# Reshaping a minibinder against a MarR family regulator

A tyrosine sits on one of this target's helices, offering a binder both an aromatic ring to lean against and a hydroxyl for hydrogen bonding. The rest of the site is mostly helical and mixes charged, polar and hydrophobic side chains. The target is a MarR family winged helix-turn-helix transcriptional regulator from Thermodesulfobacteriota.

Target sequence: MDGLNIESSLGFLLAKAHQRIYAQFRDLLAPHGITPAQFALLAFLWQEDGRTQTALSEKTEIDRTTLSGLLDRLQKLGLVHRRPDPADRRAWRVCLTAKGRALEKVLTPVALGVRRQVVAALAPGEYEELCRLLAKIRGSNHD

Starting minibinder, 66 residues: SDEEEDDRGDLGEAAYAMKQYKFRGDEDQAIKELEELLKEASPKVKPVLRRMLREVRAAKRRAKRR

A model of the two together, with the target as the first chain:
Amino acid sequence: MDGLNIESSLGFLLAKAHQRIYAQFRDLLAPHGITPAQFALLAFLWQEDGRTQTALSEKTEIDRTTLSGLLDRLQKLGLVHRRPDPADRRAWRVCLTAKGRALEKVLTPVALGVRRQVVAALAPGEYEELCRLLAKIRGSNHD
Amino acid sequence: SDEEEDDRGDLGEAAYAMKQYKFRGDEDQAIKELEELLKEASPKVKPVLRRMLREVRAAKRRAKRR
Repeated sequence: MDGLNIESSLGFLLAKAHQRIYAQFRDLLAPHGITPAQFALLAFLWQEDGRTQTALSEKTEIDRTTLSGLLDRLQKLGLVHRRPDPADRRAWRVCLTAKGRALEKVLTPVALGVRRQVVAALAPGEYEELCRLLAKIRGSNHD
Repeated sequence: SDEEEDDRGDLGEAAYAMKQYKFRGDEDQAIKELEELLKEASPKVKPVLRRMLREVRAAKRRAKRR
């Protein structure tokens, strides 16, 4: 009854919410020729340009080999370039090109559009409360 | 263009798609993403994508029987 499968219910709800948000995001990105993986990498670089590949791998939880391939694709698209980190010659820094930087203005409305659709399904203040609660769950027991 | 670089890019996208699928369990979306990659994939990458598709399609059939 109501107490049965509480963790399954939360896990199910999280998976289904993610499914819907991801699908909206993919659909809105497709006209721009950008995949969700590419967007995720660009978004971290827009926050802080010149991140190392290791930092990007940790932030995205994508293994280094897969990430290197995704970055090769971004470089071929003319959106990033890589250079050795002056502080650690074994590390690579990933830097936005002018084209990659300019995409922030083009694609930020996409992300805000997805956010607005989620907010529209919620009462005032619920979006921020949902994010706060999810951050607590993420940080309190999985480190 | 560098065919090896394209292959790594395709494999990176496929790995990302599979990670998202394993988290949320959406077979249809994963199949769609992998099929898009398969259209332009090199002969070296195609067998990898077909193996991933086989995995997801088998999972979809099991879910349907429930």

The binder lays its first helix along the site, while its second helix reaches that tyrosine, the target's Tyr22. Each mutant is made from the running best, initially the starting design, and compared with it. All structures and binding effects here are computed, and however reasonable they look, none has been measured.

## Tyr16→Leu/Phe23→Leu

Can leucines stand in for two aromatics on the first helix? This mutant is predicted to bind worse. Originally, Tyr16 rests against the target's Ala37 and Ile62, and Phe23 against its His18. Leucine may cover these surfaces less well than a flat ring, but the mutant has no reliable modelled position to confirm this.

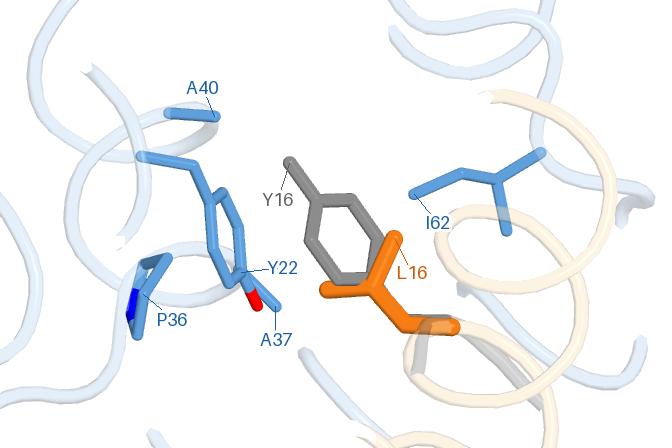
Tyr16→Leu overlaid on the earlier pose, with the old side chain gray, the new one orange, and target residues including Ala37 and Ile62 blue. Dashes in these pictures mark polar contacts in a single prediction; the text goes by what most predictions agree on, which may be fewer bonds.

## Asp26→Ser/Glu33→Ala

What happens when two acids become small, neutral residues? Predicted affinity decreases. Asp26, in the binder's loop, touches the target's Gln19, while Glu33, on the second helix, hydrogen-bonds to target Tyr22 and forms a salt bridge with Arg26. Alanine can make neither bond, a plausible cost, though the mutant's placement is uncertain and serine may contribute.

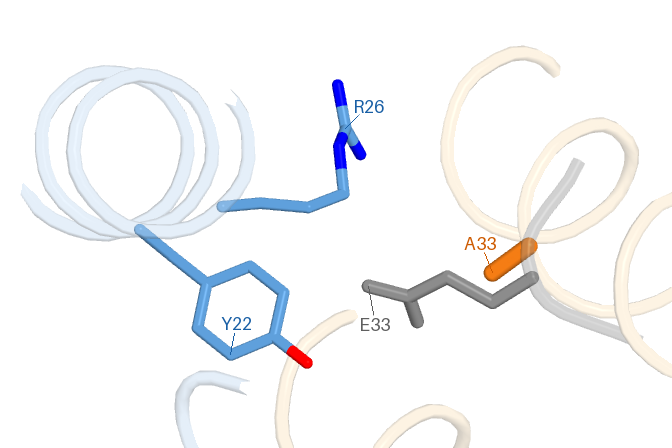
Glu33→Ala beside the target's Tyr22 and Arg26.

## Glu13→Met/Tyr16→Ser

How does the first helix fare with an acid turned hydrophobic and a ring removed? Predicted affinity is lower, and no dependable complex emerges. Glu13 hydrogen-bonds to the target's Thr35 and Gln38 and lies against its Leu70. Methionine is poorly suited to those bonds, and serine lacks tyrosine's bulk, so either could be responsible.

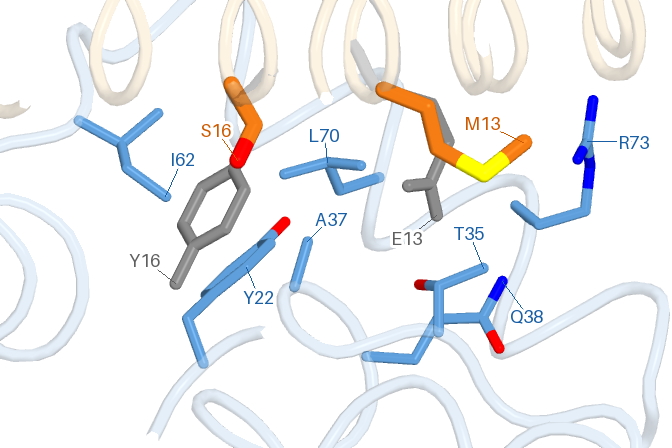
Glu13→Met/Tyr16→Ser overlaid on the earlier pose, near target Thr35, Ala37, Gln38 and Ile62.

## Asp6→Tyr/Phe23→Leu

What if the first helix gains a ring at one end and gives one up at the other? The pair is predicted to bind worse. Tyrosine cannot keep Asp6's salt bridge to the target's Lys76, and leucine again replaces the ring against target His18. Without a trustworthy structure or either substitution alone, the cause stays open.

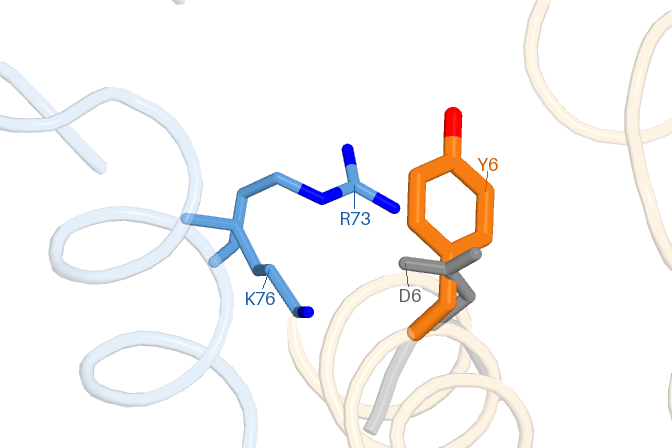
Asp6→Tyr with the target's Arg73 and Lys76.

## Glu13→Asp/Glu33→Gln

Do conservative substitutions at two glutamates matter? They lower predicted affinity, and the binder's position becomes unclear. Aspartate keeps its charge but has less reach toward the target's Thr35 and Gln38. Glutamine keeps its reach but has no charge to pair with target Arg26.

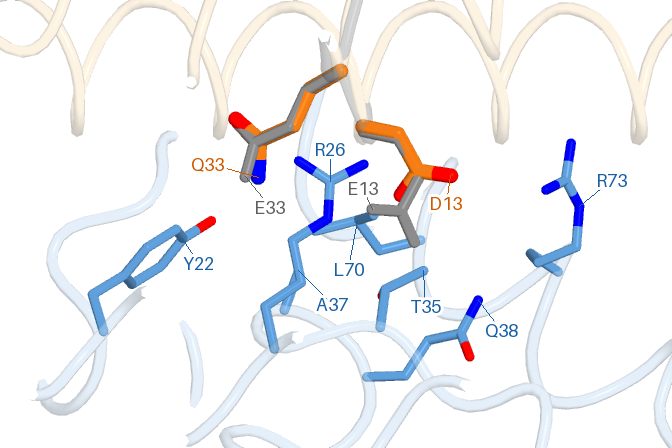
Glu13→Asp/Glu33→Gln overlaid on the earlier pose, with target Tyr22, Arg26, Thr35 and Gln38.

## Phe23→Arg/Glu33→Asp

What about a positive charge at 23 and a shorter acid at 33? The mutant is predicted to bind worse. Arginine replaces the ring that meets the target's His18, and aspartate may struggle to reach both target Tyr22 and Arg26. The new contacts are too uncertain to distinguish these explanations.

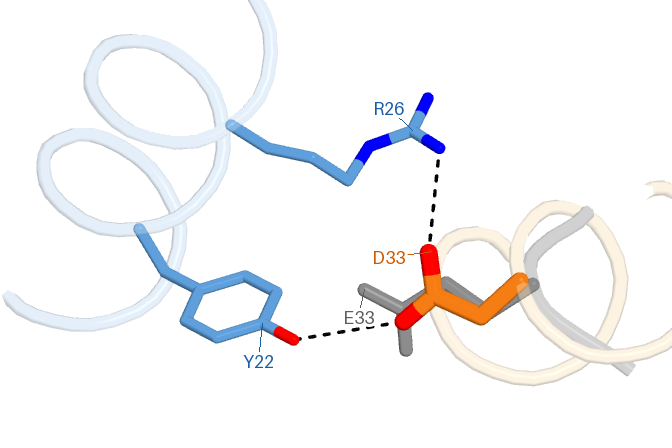
Glu33→Asp next to target Tyr22 and Arg26.

## Glu13→Asp

Does shortening Glu13 have an effect by itself? Yes, predicted affinity decreases, and the binder no longer docks convincingly. With the charge intact and just one methylene gone, the likely issue is geometry: the carboxylate seems to need glutamate's length to meet the target's Thr35 and Gln38.

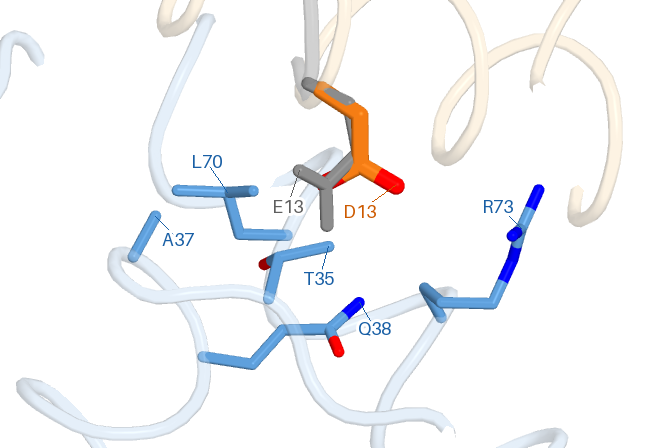
Glu13→Asp among target Thr35, Gln38 and Leu70.

## Glu13→Gly

And with no side chain at 13? Predicted affinity is lower here too, with no well-defined complex. Glycine has nothing to extend toward the target's Thr35, Gln38 or Leu70, and its flexibility may also loosen the binder's helix.

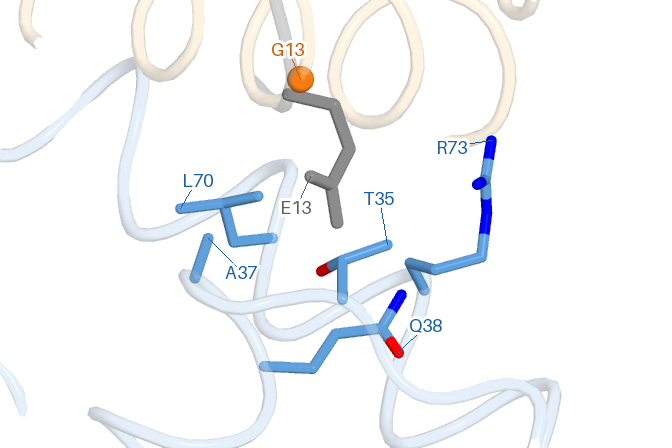
Glu13→Gly overlaid on the earlier pose, near target Thr35, Gln38 and Leu70.

## Glu5→Met

What does methionine do near the start of the first helix? This mutant is predicted to bind better and becomes the running best. Glu5 holds a negative charge close to the target's Asp72. Methionine still touches Asp72 and also reaches target Gln75, so it probably helps by removing repulsion while adding contact. Nearby, the binder's Arg8 settles against Asp72, and its Asp6 loses close packing with target Lys76.

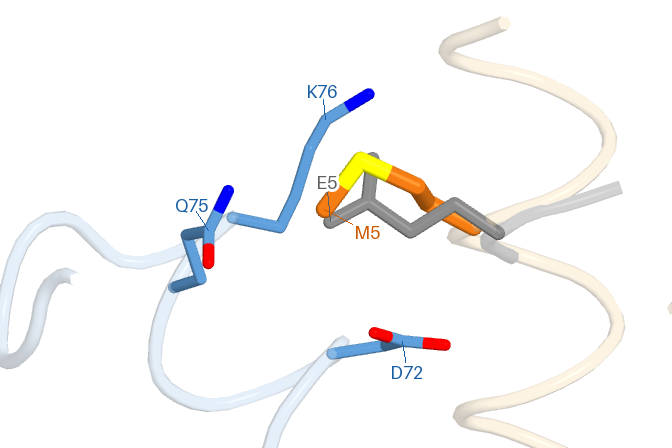
Glu5→Met beside target Asp72, Gln75 and Lys76.

## Gly12→Ala/Arg24→Gly

What comes of filling one glycine position and creating another? Predicted affinity increases, and both substitutions are carried forward. Gly12 only grazes the target's Thr66, Gly69 and Leu70, whereas alanine's methyl nestles against them. Meanwhile, position 24 gives up arginine's packing with target Gln19 and Tyr22, leaving only glancing contact. Alanine's snug fit and preference for helices make an appealing explanation, but neither substitution is tested alone.

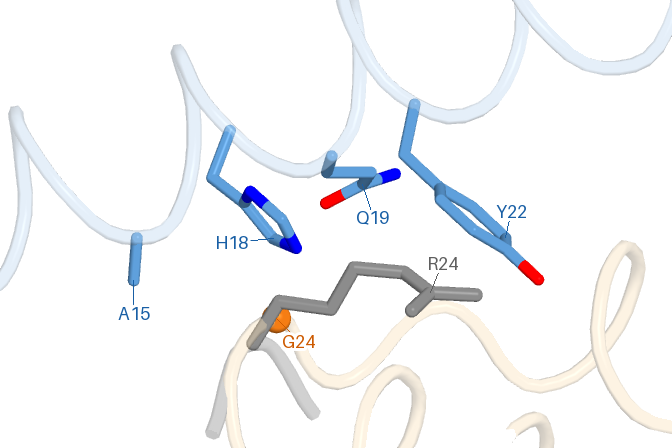
Arg24→Gly with target Ala15, His18, Gln19 and Tyr22.

## Gln20→Gly/Asp26→Ala

How does trimming two polar side chains play out? The result is predicted to bind far worse, and it cannot be placed reliably. In the running best, Gln20 on the first helix hydrogen-bonds to the target's His18 and touches Tyr22, while the loop's Asp26 hydrogen-bonds to target Gln19. Neither replacement can make those side-chain bonds, and glycine may weaken the helix as well.

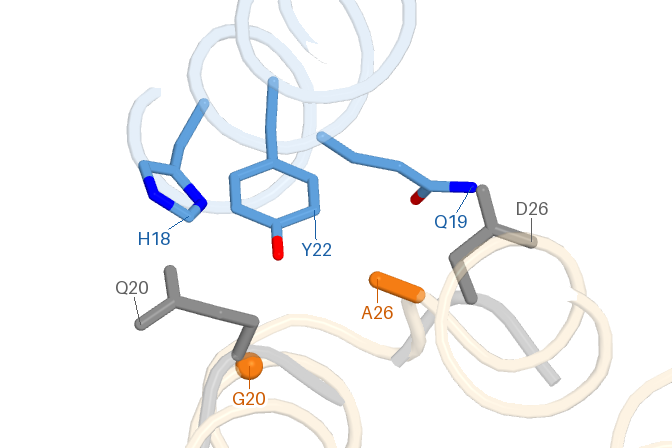
Gln20→Gly/Asp26→Ala near target His18, Gln19 and Tyr22.

## Asp10→Thr

Does position 10 on the first helix need its charge? Predicted affinity is essentially unchanged, and the running best keeps aspartate. Its salt bridge to the target's Arg73 becomes a hydrogen bond from threonine, which suggests that a neutral polar partner serves about as well.

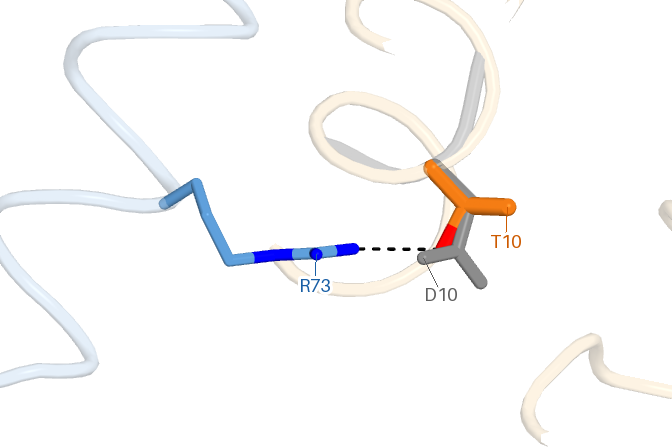
Asp10→Thr facing target Arg73.

## Asp6→Trp/Gly24→Ser

What if side chains grow at both ends of the first helix? Predicted affinity is higher, making this the running best. Trp6 gives up the salt bridge to the target's Lys76 but lies against both Lys76 and Arg73, keeping a backbone hydrogen bond with the latter. The long stems of these basic residues can suit an indole ring, and the binder's Asp2 takes over the pairing with Lys76.

Ser24 adds a backbone hydrogen bond with target Lys16 and closer contact with Gln19. Either end could supply the gain.

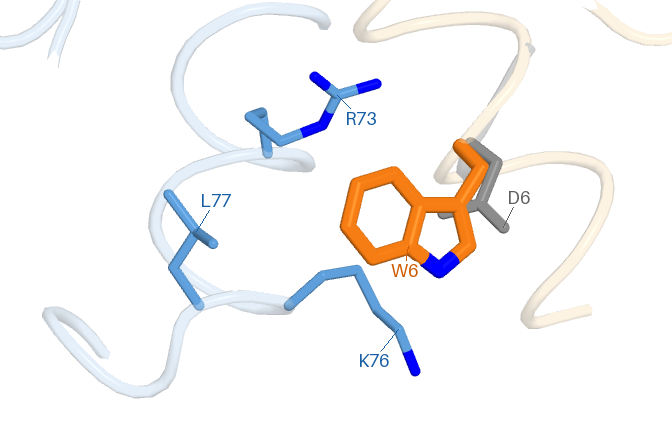
Asp6→Trp alongside target Arg73, Lys76 and Leu77.

## Tyr16→Glu/Glu33→Gln

Can a negative charge move from 33 to 16? Predicted affinity decreases sharply. Glu16 still touches the target's Ala37 and Ile62 and adds Thr66, but a carboxylate is probably costly against this largely nonpolar patch. Gln33 keeps the hydrogen bond to target Tyr22, yet loses its packing there and the salt bridge to Arg26. That arginine also loses its bridge to the binder's Glu36 and now sits near the binder's positive Lys32.

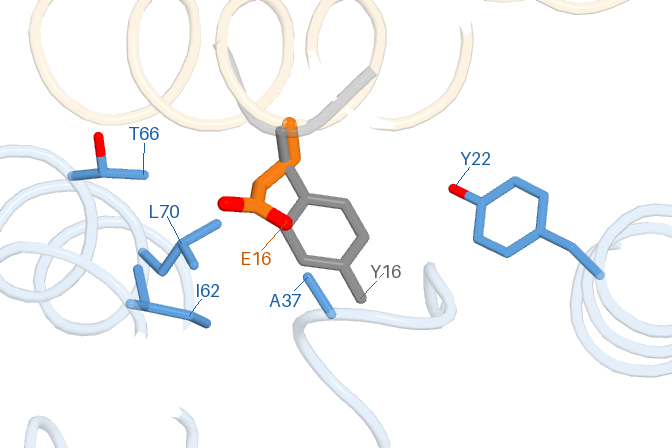
Tyr16→Glu among target Ala37, Ile62 and Thr66.

## Glu33→Arg

What does reversing the charge at 33 do? The mutant is predicted to bind far worse, with no credible docked arrangement. Where glutamate engages the target's Tyr22 and Arg26, arginine would bring two positive charges together, so repulsion is a likely cause.

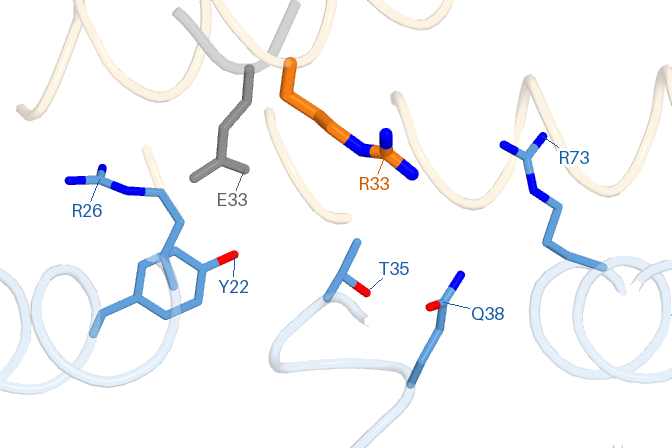
Glu33→Arg with target residues including Tyr22 and Arg26.

## Arg8→Ala/Lys19→Glu

How does the first helix respond to replacing two basic residues? Predicted affinity is lower. Arg8's salt bridge to the target's Asp72 disappears, and alanine merely brushes the surface. Lys19 hydrogen-bonds to the backbone of target Glu61, whereas glutamate finds no lasting partner. Both losses may count.

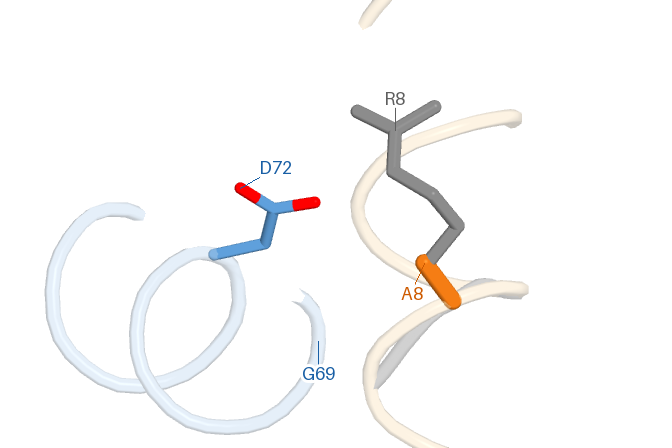
Arg8→Ala near target Gly69 and Asp72.

## Glu13→Arg

Would a long, positive side chain suit position 13? Predicted affinity is far lower, and the binding arrangement is unresolved. Glutamate accepts hydrogen bonds from the target's Thr35 and Gln38. Arginine is a bulkier donor and probably cannot reproduce that fit.

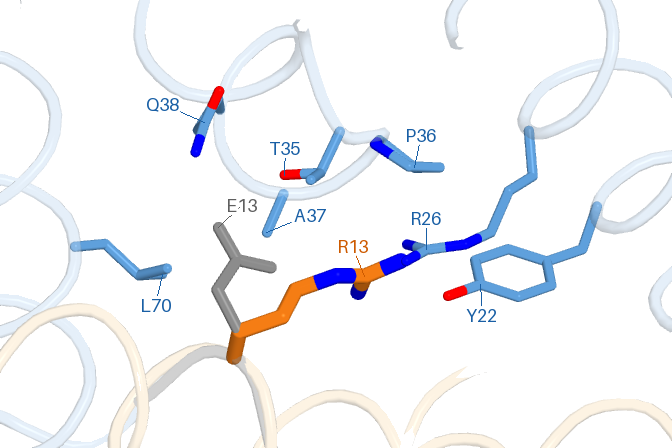
Glu13→Arg overlaid on the earlier pose, with target Thr35, Gln38 and Leu70.

## Glu5→Met/Asp6→Trp/Gly12→Ala/Arg24→Ser

These four substitutions give the best design overall. It is predicted to bind far better than the start, and its interface is modelled with confidence.

Final sequence: SDEEMWDRGDLAEAAYAMKQYKFSGDEDQAIKELEELLKEASPKVKPVLRRMLREVRAAKRRAKRR

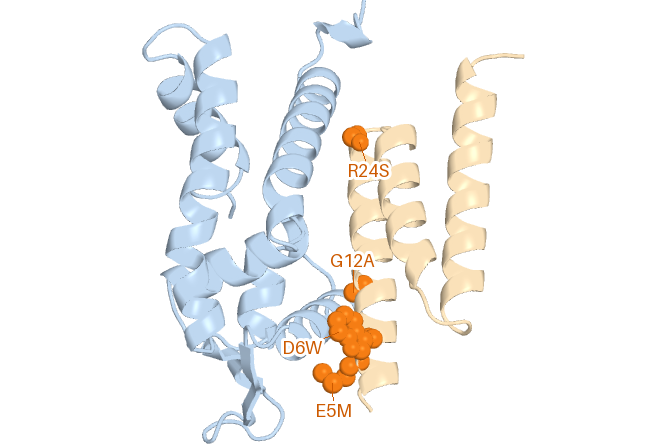
The final complex, with the target pale blue, the binder pale orange, and side chains that differ from the start as orange spheres.

## What this target wants from a binder

The predictions favor glutamate at binder positions 13 and 33, where single substitutions give the clearest evidence. Glu13 bonds to the target's Thr35 and Gln38, and even aspartate falls short. Glu33 serves both target Tyr22 and Arg26.

Paired substitutions give less direct support for keeping the binder's aromatics at 16 and 23, its hydrogen-bonding Gln20 and Asp26, and its basic Arg8 and Lys19. Position 10 accepts aspartate or threonine. The predictions also favor methionine at 5 and, each as part of a pair, tryptophan at 6, alanine at 12 and serine at 24.

They argue against an acid at binder position 5, beside the target's Asp72, and probably against one at 16, on the nonpolar patch. The costliest choices to avoid are arginine at 13 or 33, moving the charge from 33 to 16, and stripping the polar side chains from 20 and 26 together.